# Reading the interface between a minibinder and DNA primase

The target, a Bacteroidota DNA primase or possibly one domain of it: MNKARIITDFEKLNSDLQEQIKLVYPEGYSQHLIKFQNKDNQTVSALRFETDEKIYLVRMSIATALQLIEDDDDFDDEGYLKEEVKSEYEDEHAEVDYLSENDNYEE

The starting minibinder, 69 residues long: SNLPGYEFDQRIKVIAPKDITEELLEEVLLFIKEYSFPDKDYEYQFTYEPEDNGDEIIYHVNVYRRRKQ

Structure prediction before any mutation:
């Protein structure tokens, strides 16, 4: 099945997708970045994330990736997703694809 | 490998975690082709060579193009 390819930024994703990304990368994002040069020789850095319907490249620099974790109360002081948060998101996303009424993203 | 009528355009790098599969790399190359090489007057083909630097894999991507008829 050929999925749509989306390049976006972390803050543009709804909260459901942000939560799923945290489940895939509970140890943070910076070590999972793919870096590539565009045709103008500019470096693009992105985190790959796949759903059943789409494949995402979520643009973020190493500095942004580290700042996202530092600013996120879902992650502990060591940069790992808190176990209680992980359990909550696993339950939420195992039963439904999306809970739009509880979505807190700024779209 | 079979590139009739293509000319070399440029070389770019893709730097990826060591556990990237060939299928995943080729998916990333489709993103690059679609978003970074949108010129509708040309067709693009990519070849690549891996370089393992211990922590990551650097893919040296050769970009070839030919003008559409």

The site lies mostly on the target's strands. The binder's first strand pairs with the backbone of target K35 and Q37, while its first helix covers target I7, I34, F36, I55 and L57 and forms salt bridges with target R5 and R48. The loop after that helix meets target K39.

Nothing here is measured in a lab: the structures are predicted, and every effect is judged by computation. Each mutant is built from the best design so far, the parent, and compared with it. Residues belong to the binder unless marked as the target's.

## The helix

In the parent, I32 rests on target F36 and S36 on target N38. How do I to M at position 32 and S to D at position 36 change binding?

They erode predicted binding, so the parent stays. Both new residues keep the same partners, but Q10 loses its hold on target K39. The pair may shift this end of the interface, though neither substitution can be blamed alone.

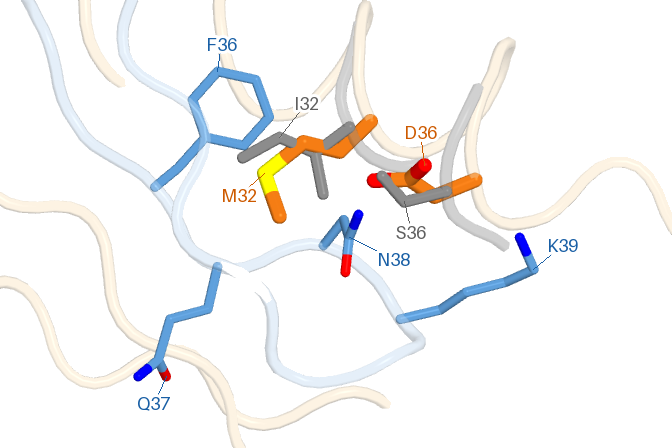
I to M at position 32 and S to D at position 36, with old side chains in gray, new ones in orange, and target F36 through K39 in blue. Throughout, dashed lines are the polar contacts of just the one model drawn; only those that persist from model to model count as bonds in the text.

E34 forms a salt bridge with target R5, and S36 touches target N38. Should E to L at position 34 with S to R at position 36 leave binding intact, or change it?

The prediction is a large change for the worse. R36 hydrogen-bonds to the backbone of target Q37 and N38, but L34 finds no lasting partner, and Q10 and I12 lose contacts. The missing salt bridge and crowding by arginine could both contribute.

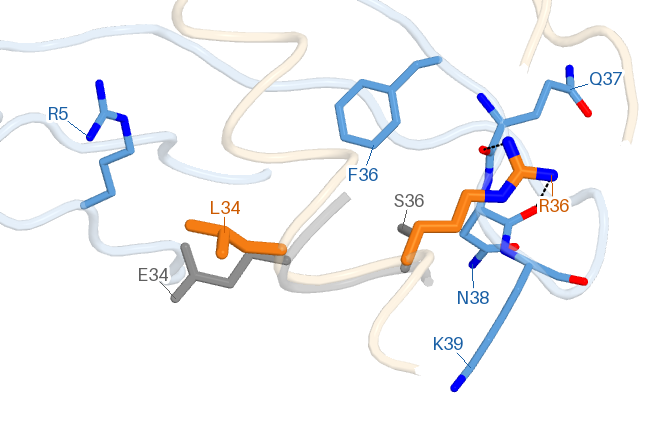
E to L at position 34 and S to R at position 36, with target R5, Q37, N38 and K39.

E27 pairs with the charge of target R48 and touches target I55, but also lies near the like charge of target E50. What is the impact of E to Q at position 27?

Computed binding strength is essentially unaffected, and E27 stays. Q27 hydrogen-bonds to target R48 and leaves target I55. Removing the charge probably gives up an attraction and a repulsion that roughly cancel.

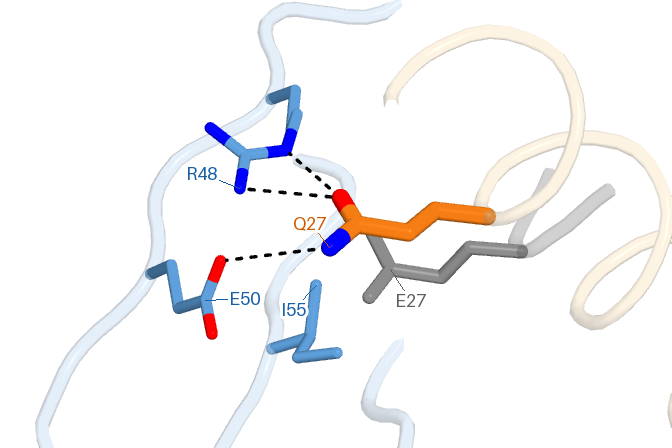
E to Q at position 27, with target R48, E50 and I55.

## The paired strand and nearby loops

K13 holds target Q37 through backbone hydrogen bonds. Does K to H at position 13 weaken or strengthen the binder's grip?

Neither: the modelled grip is about the same, and the parent is kept. H13 preserves the backbone bonds and adds packing and another hydrogen bond to target Q37. Extra contacts evidently need not bring a net gain.

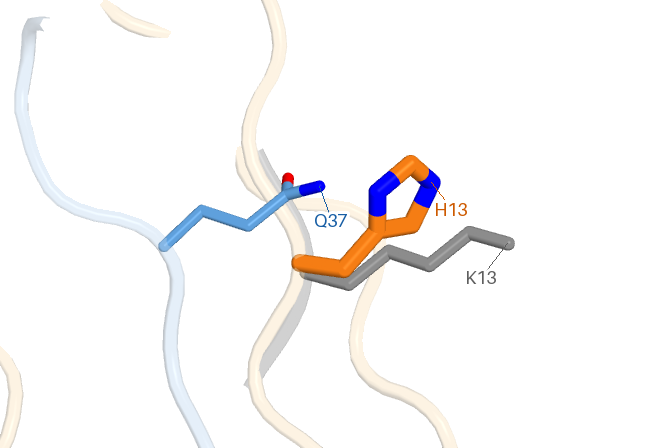
K to H at position 13, beside target Q37.

Q10 lies against target K39 and hydrogen-bonds to its backbone, while K13 pairs with target Q37. Do Q to R at position 10 and K to L at position 13 weaken the interaction?

No, the predicted interaction tightens, and this mutant becomes the parent. Both positions keep their hydrogen bonds, R10 no longer packs against target K39, and D39 gains a salt bridge to that lysine. The bridge may explain the gain, but the credit cannot be divided between the substitutions.

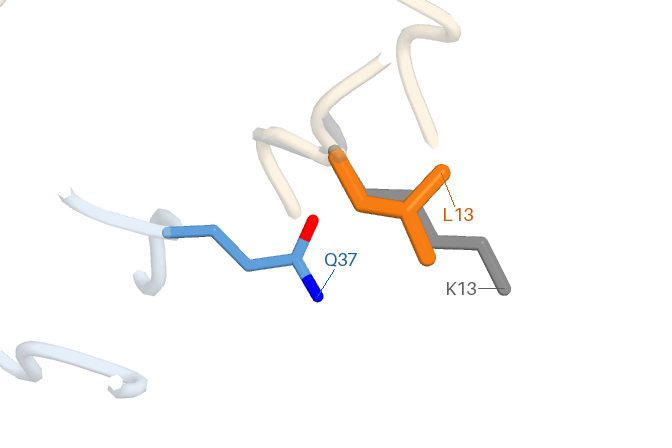
K to L at position 13, beside target Q37.

I15 pairs its backbone with that of target K35, and A16 touches target I34. Where does a mutant with I to Y at position 15 and A to Y at position 16 land relative to the parent?

It lands below it in predicted binding. The old contacts survive, Y15 leans on target K35, and P17 and D19 add contacts along target H32 to I34. These contacts do not explain the loss.

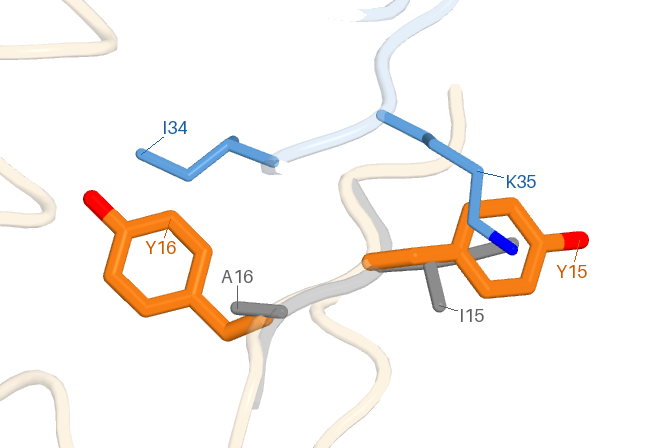
I to Y at position 15 and A to Y at position 16, with target I34 and K35.

I12 sits against target Q37, and F37 against target K39. What do I to Q at position 12 and F to W at position 37 do to binding?

They are predicted to erode it. Q12 hydrogen-bonds to the backbone of target Q37, but W37 makes no stable contact, and R10 and L13 lose their hydrogen bonds to the target. Either substitution might be loosening the strand pairing.

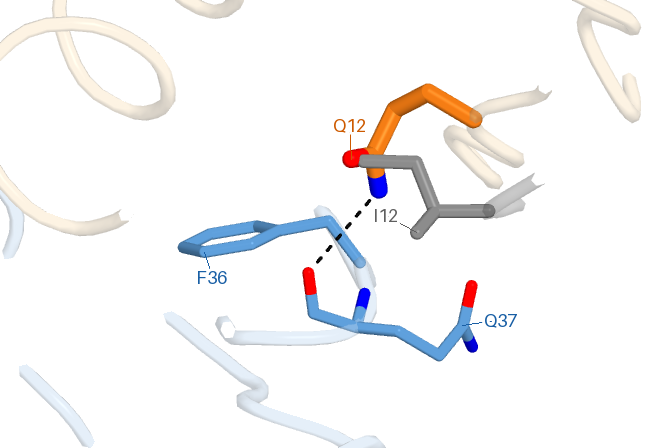
I to Q at position 12, with target F36 and Q37.

I15 bonds to the backbone of target K35, and P17 rests on target H32. Would you expect binding to change with I to E at position 15 and P to D at position 17?

In the model it changes greatly, for the worse. E15 keeps the backbone bond and touches target K35, but D17 only grazes target Q31. The salt bridges from D39 to target K39 and E56 to target K35 disappear. Added negative charge or the loss of proline's rigidity may alter how the binder sits.

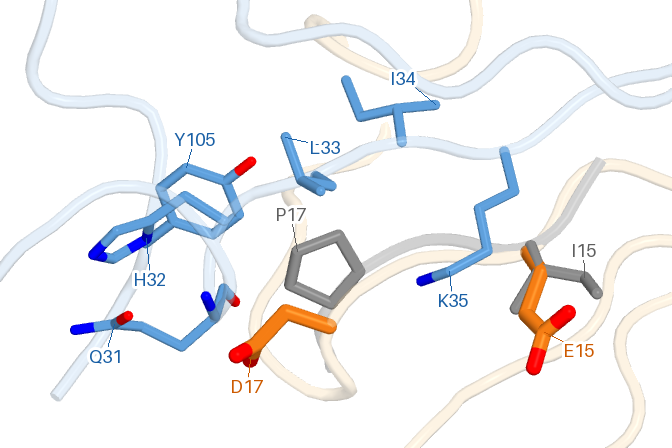
I to E at position 15 and P to D at position 17, with target Q31 through K35 and Y105.

## The helix face and flanking loops

F31 spreads across target R5, I6, I7, I55, Y56 and L57. Y35 covers target R5 through I7 and hydrogen-bonds to that arginine's backbone. How do F to M at position 31 and Y to R at position 35 affect binding strength?

Predicted strength decreases. M31 retains every partner except target I7, while R35 touches only that residue and loses the hydrogen bond. Poorer coverage of this largely hydrophobic patch is a plausible cause, with each substitution's share unknown.

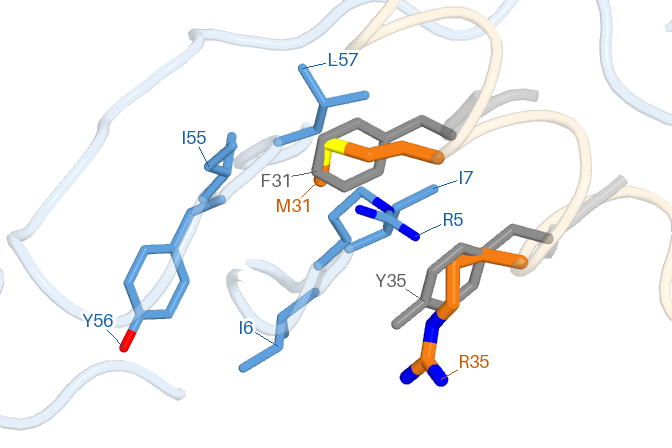
F to M at position 31 and Y to R at position 35, with target R5 through I7 and I55 through L57.

P17 contacts target H32, and E56 forms a salt bridge with target K35. Do P to V at position 17 and E to F at position 56 strengthen or weaken the grip?

They weaken the computed grip. V17 merely brushes target Q31, F56 has no consistent partner, and D39 loses its salt bridge to target K39. The new hydrophobic side chains apparently find nothing to replace the lost contacts.

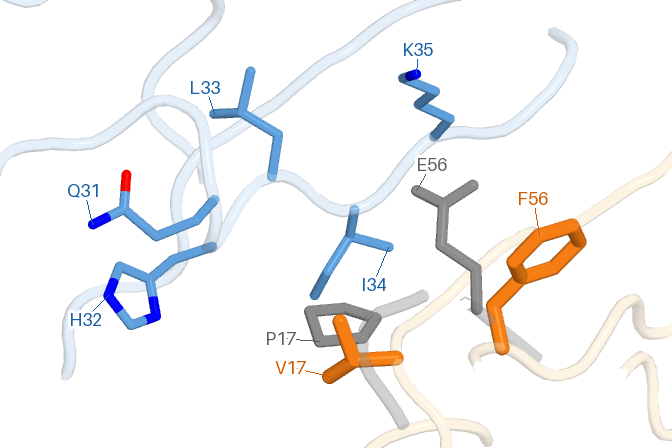
P to V at position 17 and E to F at position 56, with target Q31 through K35.

The ring of F31 spans target R5 through I7 and I55 through L57. Does G in its place, the substitution F to G at position 31, weaken the interaction?

Yes, the predicted interaction weakens sharply. G31 scarcely reaches target R5 and I7. With no side chain, glycine probably leaves the hydrophobic patch unfilled, and it may destabilize the helix too.

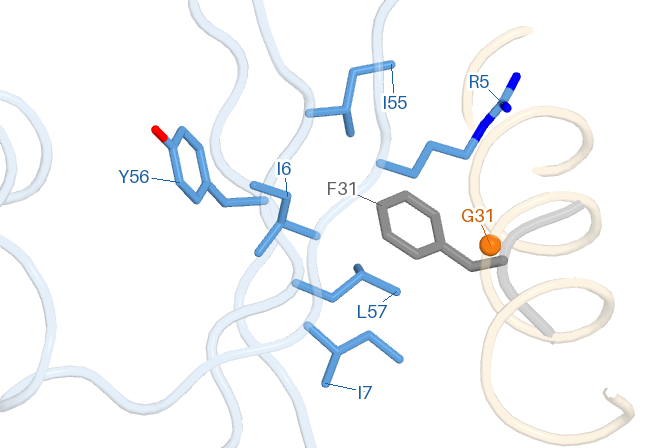
F to G at position 31, with target R5 through I7 and I55 through L57.

L24 lies against target R48. Where does L to Q at position 24 place the mutant relative to the parent?

Its predicted binding is above the parent's, and Q24 is carried forward. Glutamine lies against the same arginine, so the contacts offer no clear explanation. A polar amide may suit this charged neighbor better than leucine does.

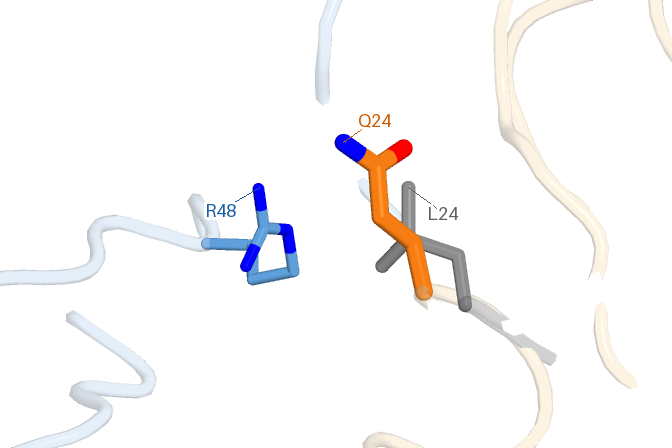
L to Q at position 24, beside target R48.

L25 has no regular contact with the target, whereas F31 covers the patch around target I7 and I55. How does binding respond to L to I at position 25 and F to I at position 31?

Modelled binding gets a boost, and both substitutions enter the parent. I25 still lacks a target partner, and I31 touches target R5, I7, I55 and L57. V28 now reaches target L57, Y35 gains contact with target I6, and S36 pairs its backbone with target K39. The helix may settle more snugly, though neither substitution is tested alone.

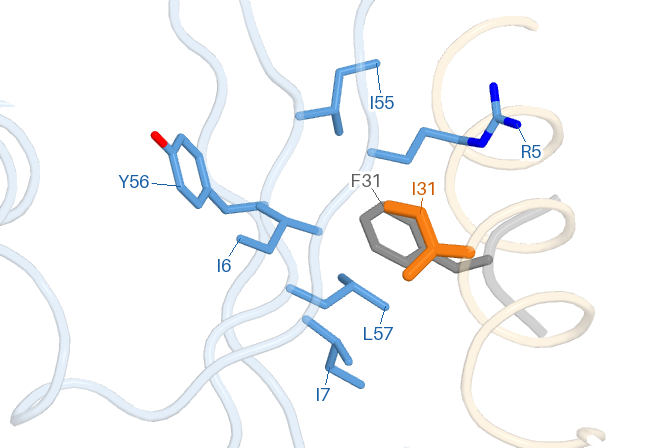
F to I at position 31, with target R5 through I7 and I55 through L57.

## Around target F36 to K39

I32 meets target F36, and F37 lies over target N38 and K39. Should I to V at position 32 with F to D at position 37 leave binding as it is?

No, predicted binding becomes much worse. V32 still meets target F36, but D37 hardly contacts target K39 despite their opposite charges. Y35 trades its hydrogen bond to target R5 for one to target R59, and the strand loses contacts with target Q37. Reduced hydrophobic bulk may let the interface slip.

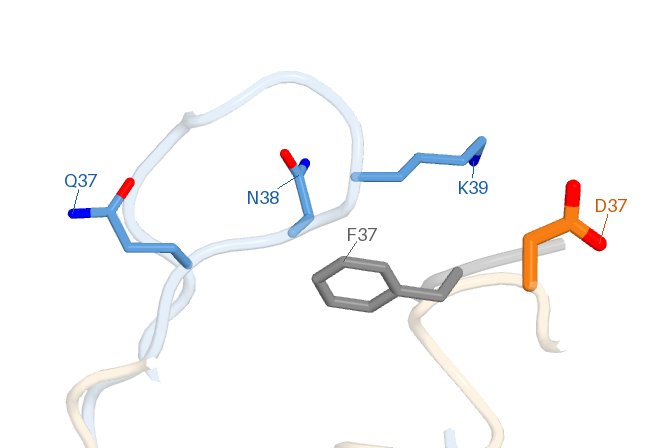
F to D at position 37, with target Q37, N38 and K39.

I32 touches target F36, while S36 touches target N38 and shares a backbone hydrogen bond with target K39. What effect do I to F at position 32 and S to Q at position 36 have on binding strength?

Computed strength falls steeply. Both residues keep their packing partners, but that backbone bond goes, along with contacts from L13, L30 and Y35. Two larger side chains may be more than this space accommodates.

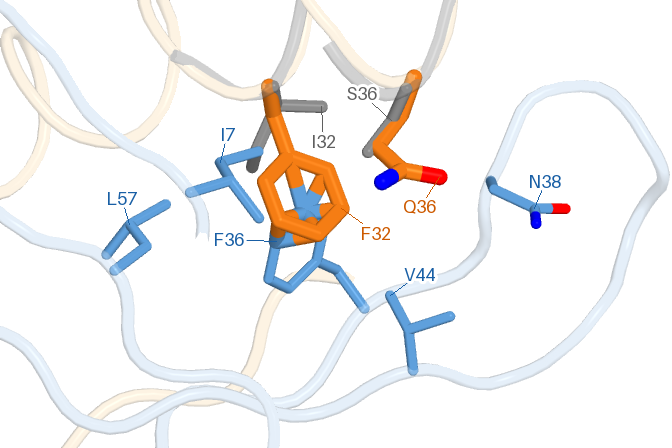
I to F at position 32 and S to Q at position 36, with target I7, F36, N38, V44 and L57.

V14 rests on target F36, and D39 forms a salt bridge with target K39. Do V to I at position 14 and D to E at position 39 tighten or loosen the grip?

They loosen the predicted grip. I14 stays on target F36, but E39 disengages, and S36, F37 and P38 lose contacts with target N38 or K39. Each substitution adds just one carbon, which suggests a close fit at one or both positions.

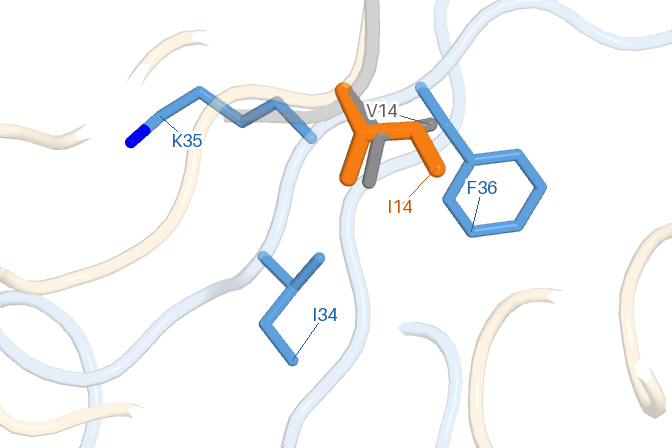
V to I at position 14, with target I34, K35 and F36.

R10 hydrogen-bonds to the backbone of target K39. Does R to S at position 10 weaken the interaction?

No, the modelled interaction is essentially unaffected, and the parent stays. S10 makes no lasting contact, and L13 and Y35 each lose a hydrogen bond. The arginine therefore seems dispensable in this parent, even though it arrived in a favorable pair.

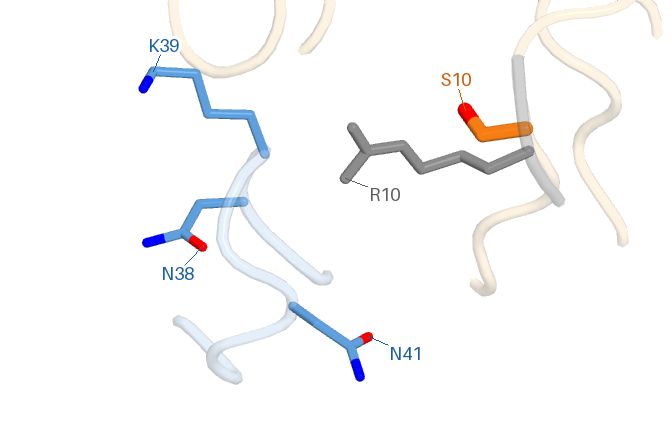
R to S at position 10, with target N38, K39 and N41.

## The whole interface

The best design overall: SNLPGYEFDRRILVIAPKDITEEQIEEVLLIIKEYSFPDKDYEYQFTYEPEDNGDEIIYHVNVYRRRKQ

It carries R10, L13, Q24, I25 and I31. Its interface is predicted with confidence, and its computed binding is far better than that of the start.

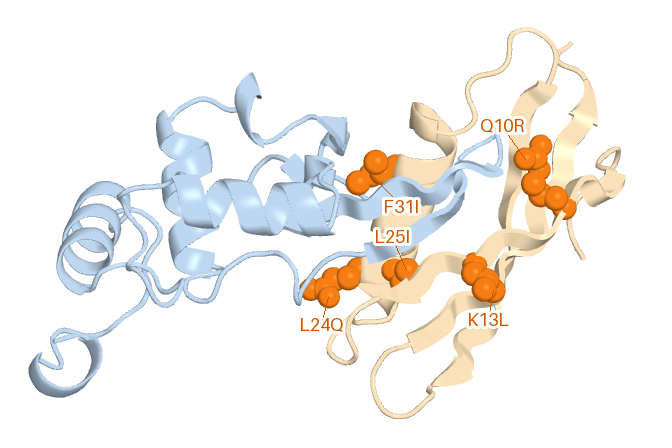
The final complex, with the target in pale blue, the binder in pale orange and side chains that differ from the start as orange spheres.

The predictions favor a substantial hydrophobic side chain at position 31, over target I7, I55 and L57. It need not be aromatic, since isoleucine serves alongside I25, but glycine is very costly. Beside target R48, they prefer glutamine to leucine at position 24 and accept either glutamate or glutamine at position 27. Along the strand, the best design keeps backbone hydrogen bonds to target K35 and Q37 and branched hydrophobic residues at positions 12, 14 and 15, while positions 10 and 13 tolerate some variety.

The remaining preferences rest on paired substitutions and are less certain. The predictions favor I32 against target F36, Y35 over target R5 through I7, a small S36 and an aromatic F37 by target N38 and K39, and P17 on target H32. They also favor keeping E34, D39 and E56 opposite target R5, K39 and K35, respectively. They argue against breaking those salt bridges, enlarging position 36, placing tryptophan or aspartate at position 37, or putting tyrosines at both 15 and 16.